Side-chain swaps in a minibinder against a DUF6916 domain

The starting design was an 81-residue helical minibinder, modelled against a DUF6916 domain-containing protein from Undibacterium, possibly just one domain of it. All structures and outcomes here came from calculation, and none was measured in an experiment.

Target sequence: MTISLSLFQAHTGSCFDIFFDNQQQLRLQLQEVSQKPCEPGYQAFSLLFFCDGIYQLEQNTYPLQHPELGENMIFLVPVAQQGTGVLYQATYYIKAE

Starting binder: QNLRLPGFGSEGYVVGASVFLFRQFLESKDLSDEEKEKLIKLFREKALKVYEKIKESYPGDPDFPFVVFFEVLEEIKPLIQ

Co-folded model of the target and the binder:
């Protein structure tokens, strides 16, 4: 699947899953897609994911599974707490379509 | 109401995200893996310096990685073409 701003915008509010070898699963909800100003020919944007629970992901690249988008390797940075969970940011700078 | 995590805005998070943005930029370039890794090393060195220079101006700003990325990119872009 080719990553793009419009593709993520179309799936705002949907959930992605990370599956671990110990049969644990984390579910992340895509809460926000934010476009950033950038030079023509590129798209700069960020994604905000929410993951509830007591476990916090370290900054790393994870295989996020989605029923429509399939598997995407997404670099996540923990940025804030929200209630009992954590917000994670992914950042992109890729060619425009 | 969102609360910031300990370490958010730190060198590791900001520079790491900025380097990731640069790796994405390099994906569109016709460069060998060796050439890309040399450029990534250079980018990281410059990103650390930019971070230290401007960190007091952007405390906790979610756009901080983009600010670092764009500033360093302007220095490095001429070396790629």
């Amino acid at each position: 699947m080719t990553i793009s701003l419009s593709l993520f915008q179309a799936h705002t509010g949907s959930c992605f899953d990370i599956f671990f070898d110990n049969q644990q699963q984390l579910r992340l909800q895509l809460q926000e897609v934010s476009q950033k100003p950038c030079e023509p020919g590129y798209q700069a944007f960020s994604l905000l994911f929410f993951c509830d629970g007591i476990y916090q992901l370290e900054q790393n690249t994870y295989p996020l599974q989605h029923p429509e988008l399939g598997e995407n390797m997404i670099f996540l940075v923990p940025v804030a707490q929200q209630g009992t969970g954590v917000l994670y940011q992914a950042t992109y700078y890729i060619k425009a379509e | 109401q969102n609360l910031r995590l300990p370490g958010f805005g730190s060198e590791g998070y900001v520079v790491g995200a900025s380097v990731f943005l640069f790796r994405q930029f390099l994906e569109s370039k016709d460069l060998s893996d060796e050439e890309k890794e040399k450029l990534i090393k250079l980018f990281r060195e410059k990103a650390l310096k930019v971070y230290e220079k401007i960190k007091e101006s952007y405390p906790g700003d979610p756009d901080f990685p983009f600010v670092v990325f764009f500033e360093v990119l302007e220095e490095i872009k001429p070396l790629i073409q």

The binder laid its first and third helices across the target's strands. From helix 1, Leu21, Gln24 and Phe25 met the target stretch from Thr91 to Ile94. From helix 3, Phe66 rested on target Ala44, Phe45 and Thr91, while Asp63 and Lys77 formed salt bridges with target Lys36 and Glu39, respectively. The N-terminal loop ran along target Pro78 to Gln81. Each variant was compared with the reference, the best design up to that point. Below, residues belong to the binder unless marked as the target's.

Variant 1 combined Q1N and P62L. Gln1 had no steady contact, and Pro62, in a loop, made a backbone hydrogen bond to target Gln89. The pair was predicted to strengthen binding and became the reference. Leu62 kept that bond and added packing on target Leu48 and Val79, while Asn1 only grazed the target. Covering this hydrophobic patch was the likelier cause, though neither swap was tried alone.

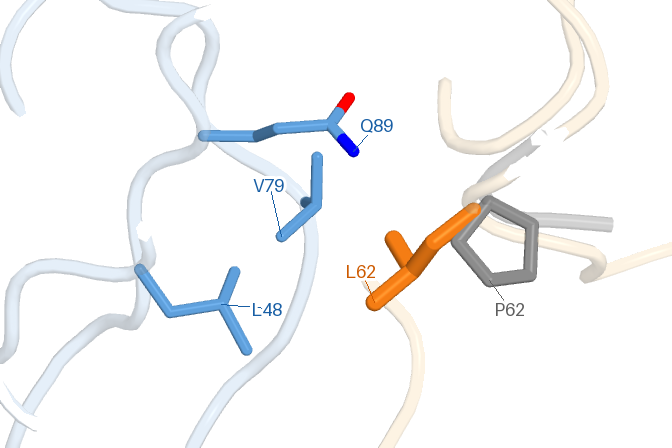
P62L beside target Leu48, Val79 and Gln89, with the old side chain gray, the new one orange and target residues blue. Throughout, dashed lines are the polar contacts of just the one model drawn; the text goes by what most predictions agree on, which may be fewer bonds.

Variant 2 carried F25L, at a helix 1 position lying against target Tyr42 and Tyr93. Predicted binding was about the same, and the reference stayed. Leucine reached both tyrosines too, suggesting that hydrophobic contact here did not require an aromatic ring.

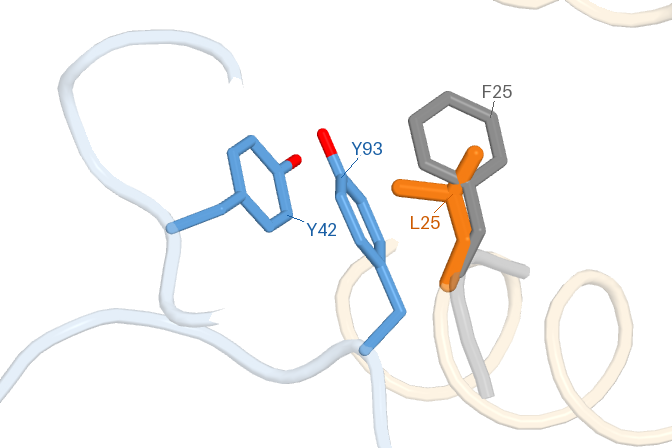
F25L with target Tyr42 and Tyr93.

Variant 3 paired P65R and L73F in helix 3, where Pro65 brushed target Gln89 and Leu73 brushed target Tyr93. These swaps were predicted to weaken binding and were dropped. Arg65 hydrogen-bonded to target Gln89 and packed on target Thr91, and Phe73 met target Glu39. However, Phe66 lost its packing on target Ala44 and Phe45, so the larger side chains may have shifted the helix from its seat.

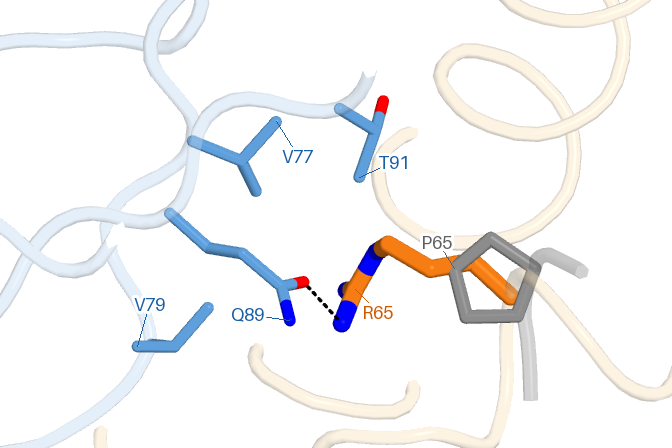
P65R with target Val77, Val79, Gln89 and Thr91.

Variant 4 introduced F8Y and Y13S. Phe8 lay on target Val79, while Tyr13 packed on target Val77 and Val79 and hydrogen-bonded to target Gln89. The prediction was for stronger binding, and both swaps entered the reference. Tyr8 now covered both valines, Ser13 made only glancing contact, and the Gly12 backbone bonded to target Gln59. Shrinking residue 13 may have let the ring at position 8 settle onto the patch.

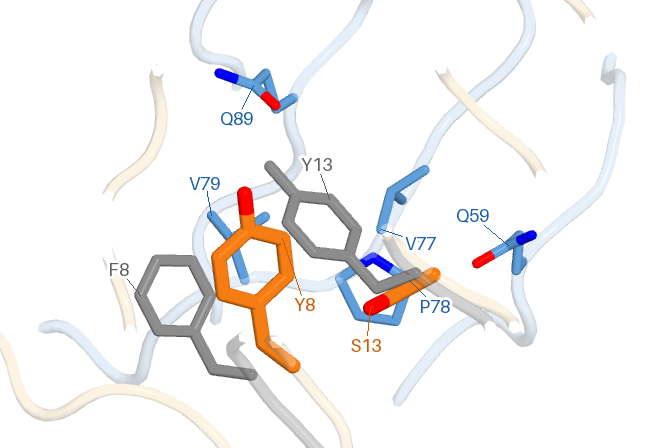
F8Y and Y13S with target Gln59, Val77, Val79 and Gln89.

Variant 5 joined P65L to F66W. Pro65 was barely in contact, whereas Phe66 sat among target Lys36, Ala44, Phe45, Ser46 and Thr91. Binding was predicted to weaken, so neither was kept. Leu65 reached target Thr91, but Trp66 lost target Ser46, Phe70 left target Cys38, and Glu74 came near the like-charged target Glu39. Added bulk on this face again seemed to disturb helix 3, though either swap could have been responsible.

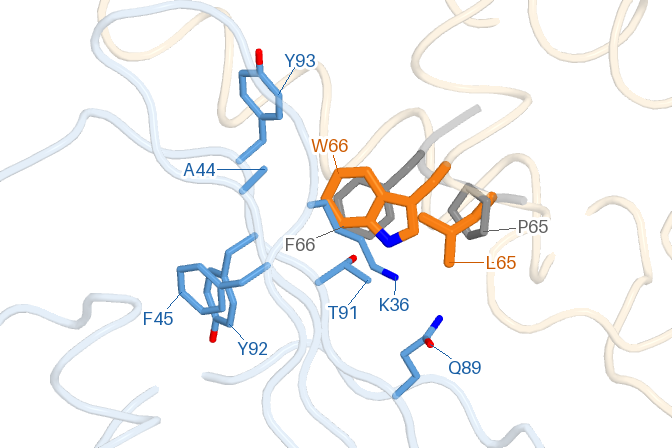
F66W and P65L with target Lys36, Ala44, Phe45, Gln89 and Thr91.

Variant 6 made the swaps L5V, G12A and D63S. Leu5 packed on target Pro78 to Ala80 and bonded backbone to backbone with target Val79. Gly12 bonded to target Gln59, and Asp63 paired with target Lys36. Predicted binding hardly moved, and the reference stood. Val5 kept the packing and added target Gln81 but lost the backbone bond, Ala12 kept its bond, and Ser63 had no steady partner. The salt bridge was perhaps worth little, unless the other swaps offset its loss.

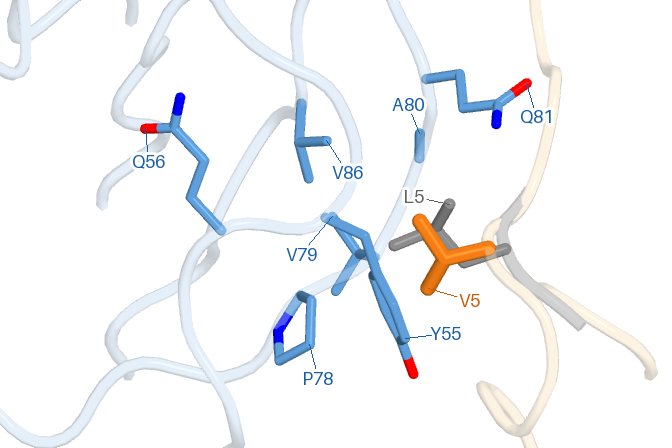
L5V with target Pro78, Val79, Ala80 and Gln81.

Variant 7 tested F20H, where the helix 1 phenylalanine leaned on target Phe75. This swap alone was predicted to strengthen binding and was carried forward. His20 packed on the same ring, so the contacts did not explain the gain. A smaller, more polar ring may simply have suited the spot.

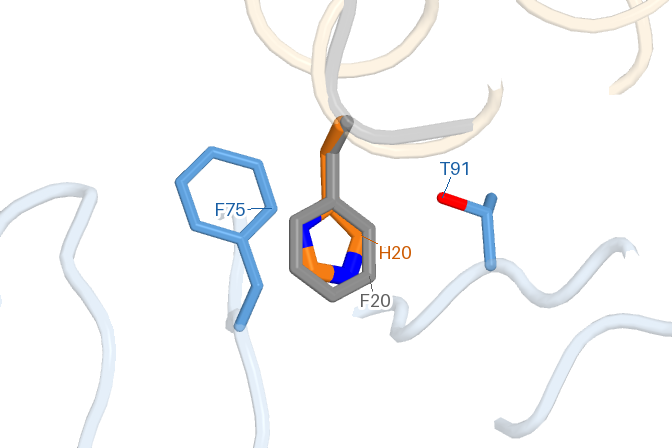
F20H with target Phe75 and Thr91.

Variant 8 brought together P6L, S13Y and K77R. Pro6 had no steady contact, Ser13 skimmed target Gln59 and Val77, and Lys77 paired with target Glu39. Weaker binding was predicted, and the set was discarded. Leu6 and Tyr13 both packed on target Pro78, and Arg77 kept the salt bridge. Meanwhile, Leu3 and Leu5 lost their backbone bonds to target Gln81 and Val79. The new bulk may have pushed the N-terminal loop off that strand.

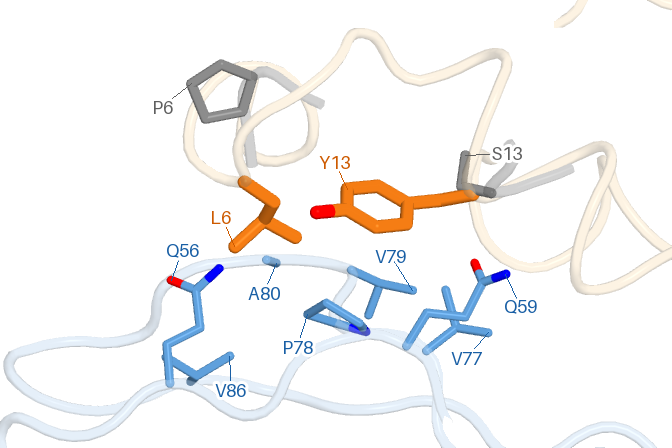
S13Y and P6L with target Gln59, Val77, Pro78 and Ala80.

Variant 9 isolated G12A, at the glycine whose backbone bonded to target Gln59. It left predicted binding essentially unchanged and was not adopted. The bond persisted, as expected for a main-chain interaction, and the methyl group found no partner.

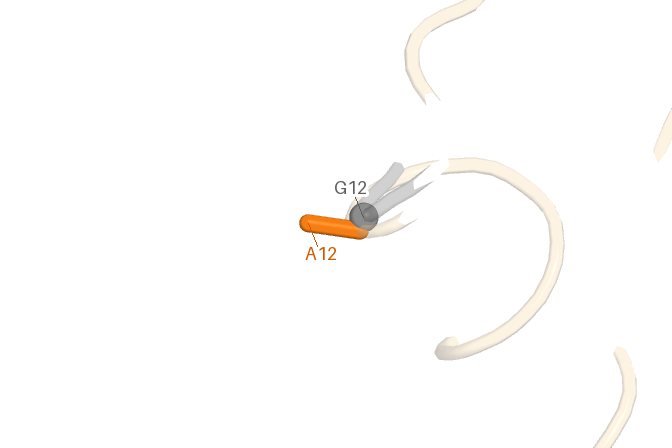
Close-up of G12A, with no target residue near enough to be drawn.

Variant 10 carried L21Y, at the helix 1 leucine resting on target Thr91, Tyr92 and Tyr93. The swap was predicted to weaken binding greatly and was rejected. Tyr21 no longer packed on target Tyr93. Gln24 traded its bond to that residue's backbone for one to target Thr91 and left target Ile94, while Gly12 lost target Gln59. The long, rigid ring probably did not fit the leucine's space and displaced helix 1.

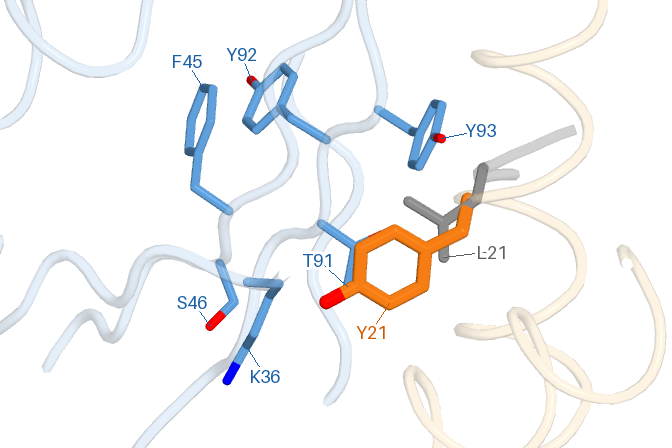
L21Y with target Thr91, Tyr92 and Tyr93.

Variant 11 combined K53R and F70N. Lys53, in helix 2, had no steady contact, and Phe70 packed on target Cys38 and Tyr93. No clear change in binding was predicted, and the reference was retained. Arg53 stayed out of contact, and Asn70 only brushed target Pro37 and Tyr93. Tyr8 gained a hydrogen bond to target Gln89, and the loop's backbone bond to target Val79 moved from Leu5 to Gly7. The ring at position 70 appeared dispensable.

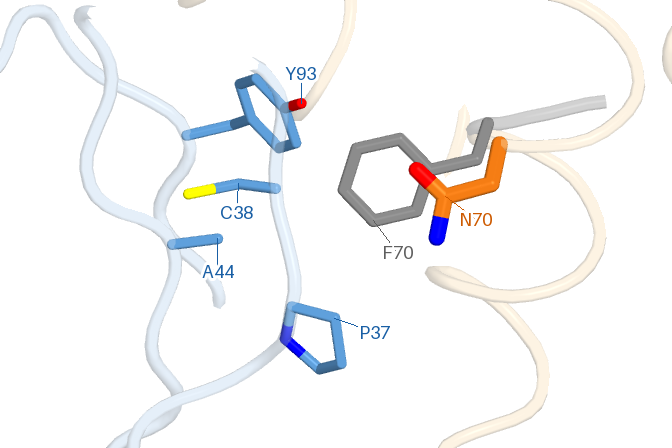
F70N with target Pro37, Cys38 and Tyr93.

Variant 12 tried L3I, at a loop residue bonded backbone to backbone with target Gln81. Predicted binding stayed level, so Leu3 remained. Isoleucine made the same bond, consistent with a position that acted through its main chain.

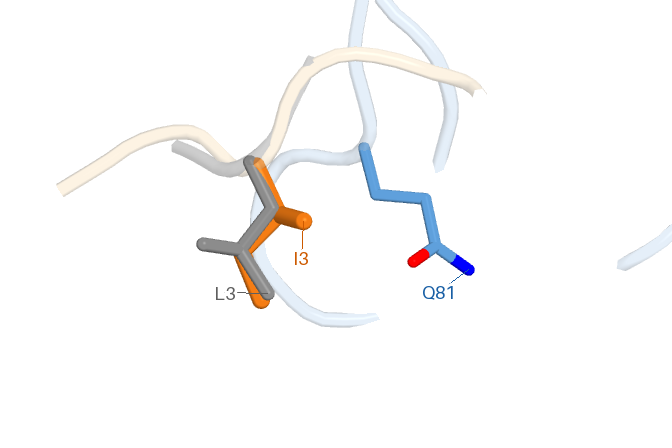
L3I with target Gln81.

Variant 13 tested F66H, at the ring seated among target Lys36, Ala44, Phe45, Ser46 and Thr91. Histidine was predicted to weaken binding and was not kept. It hydrogen-bonded to the backbone of target Tyr92 but gave up packing on target Ala44 to Ser46. A polar bond apparently could not replace that packing. Together with variant 5, this suggested a site well matched to phenylalanine.

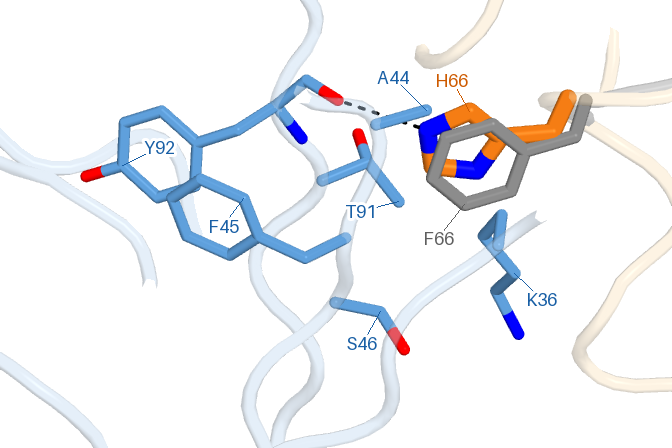
F66H with target Lys36, Ala44, Phe45, Ser46, Thr91 and Tyr92.

Variant 14 paired Q24S and L62F. Gln24 packed on target Tyr92 and Ile94 and bonded to the backbone of target Tyr93, while Leu62 touched target Leu48, Val79 and Gln89. Together the swaps were predicted to weaken binding, and both were dropped. Each position kept its hydrogen bond, but Ser24 lost the packing and Phe62 packed only on target Val79. Poorer surface coverage was the likely cost, and it could not be assigned to either swap.

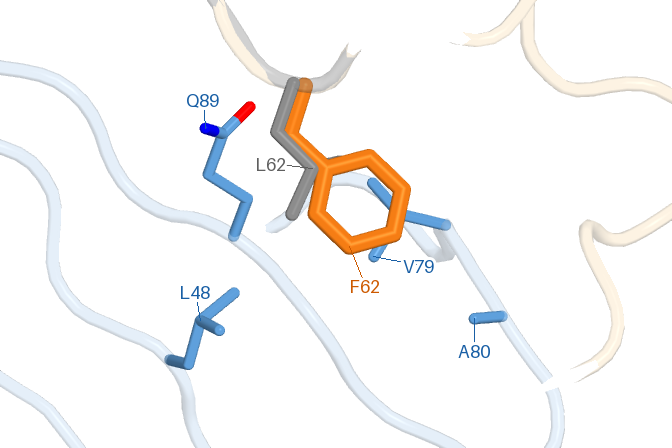
L62F with target Leu48, Val79, Ala80 and Gln89.

Variant 15 introduced L5Y and K77E. Leu5 lay along target Pro78 to Ala80, and Lys77 formed the salt bridge with target Glu39. Binding was predicted to be much as before, and the reference held. Tyr5 kept the leucine's contacts, reached target Val86 and hydrogen-bonded to target Gln56, while Glu77 put a like charge beside target Glu39. A gain and a loss may have cancelled, or both may have been minor.

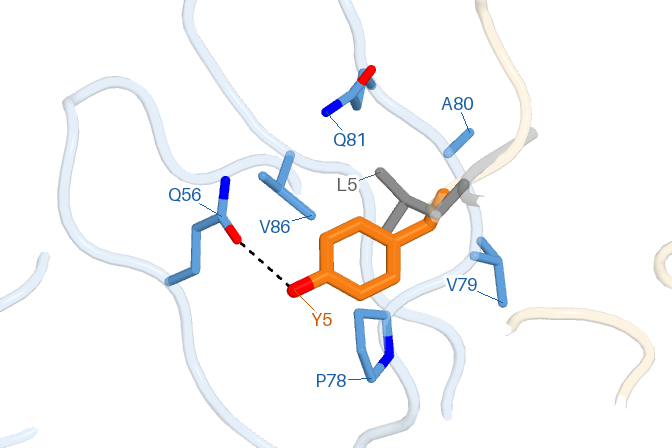
L5Y with target Gln56, Pro78, Val79, Ala80 and Val86.

Variant 16 combined S28T, P59E and F70N. Ser28 touched target Lys95, Pro59 had no steady contact, and Phe70 lay on target Cys38 and Tyr93. The set was predicted to strengthen binding and became the reference. Thr28 still met target Lys95 and now both packed on and hydrogen-bonded to target Tyr42. Glu59 had no steady partner, Asn70 made only light contact, and Leu73 reached target Glu39. Since F70N had been part of a neutral pair, Thr28 was a plausible source of the gain, but it was never isolated.

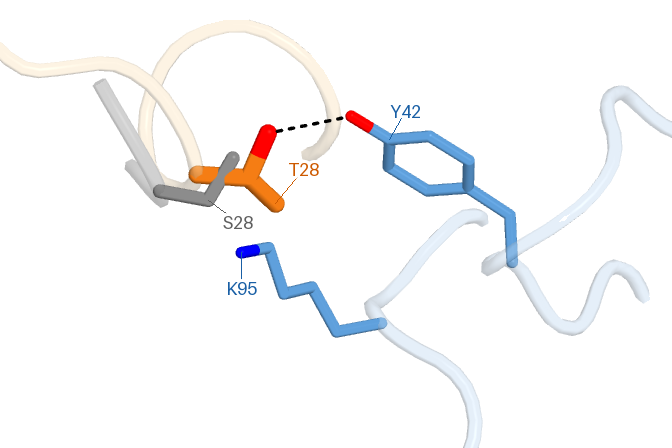
S28T with target Tyr42 and Lys95.

Variant 16 was the best design overall, carrying Q1N, F8Y, Y13S, F20H, S28T, P59E, P62L and F70N. Its interface was modelled with confidence, and it was predicted to bind far more strongly than the starting design.

Final binder: NNLRLPGYGSEGSVVGASVHLFRQFLETKDLSDEEKEKLIKLFREKALKVYEKIKESYEGDLDFPFVVFNEVLEEIKPLIQ

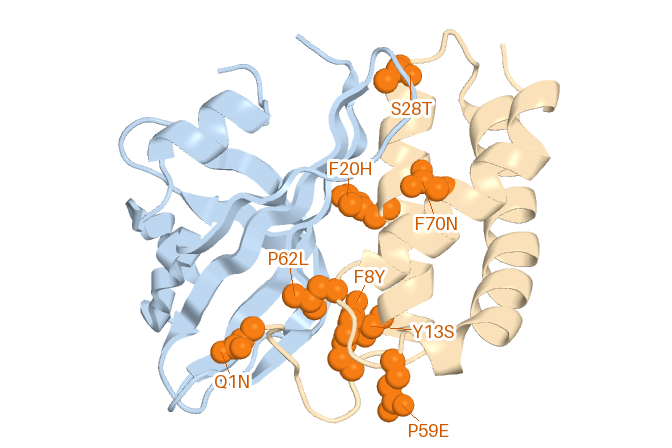
The final complex, with the target pale blue, the binder pale orange and side chains that differ from the start as orange spheres.

For this target, the predictions favored closely fitted hydrophobic side chains at the centre: Leu21 on target Thr91 to Tyr93, and Phe66 on target Ala44 to Ser46. Phenylalanine or leucine served at position 25, against target Tyr42 and Tyr93, and histidine was preferred to phenylalanine at position 20, against target Phe75. With less certainty, because they were changed in groups, the predictions also favored Leu62 on target Leu48 and Val79, Tyr8 on target Val79 with a small residue at 13, Gln24 along the backbone of target Thr91 and Tyr93, and Thr28 at target Tyr42. Positions 3, 5, 12 and 70 tolerated the swaps tried, and variants lacking either salt bridge showed no net predicted loss. The predictions argued most clearly against tyrosine at 21 and histidine at 66, and more tentatively against extra bulk around positions 65 and 66 or 6 and 13, where new contacts came at the expense of existing ones.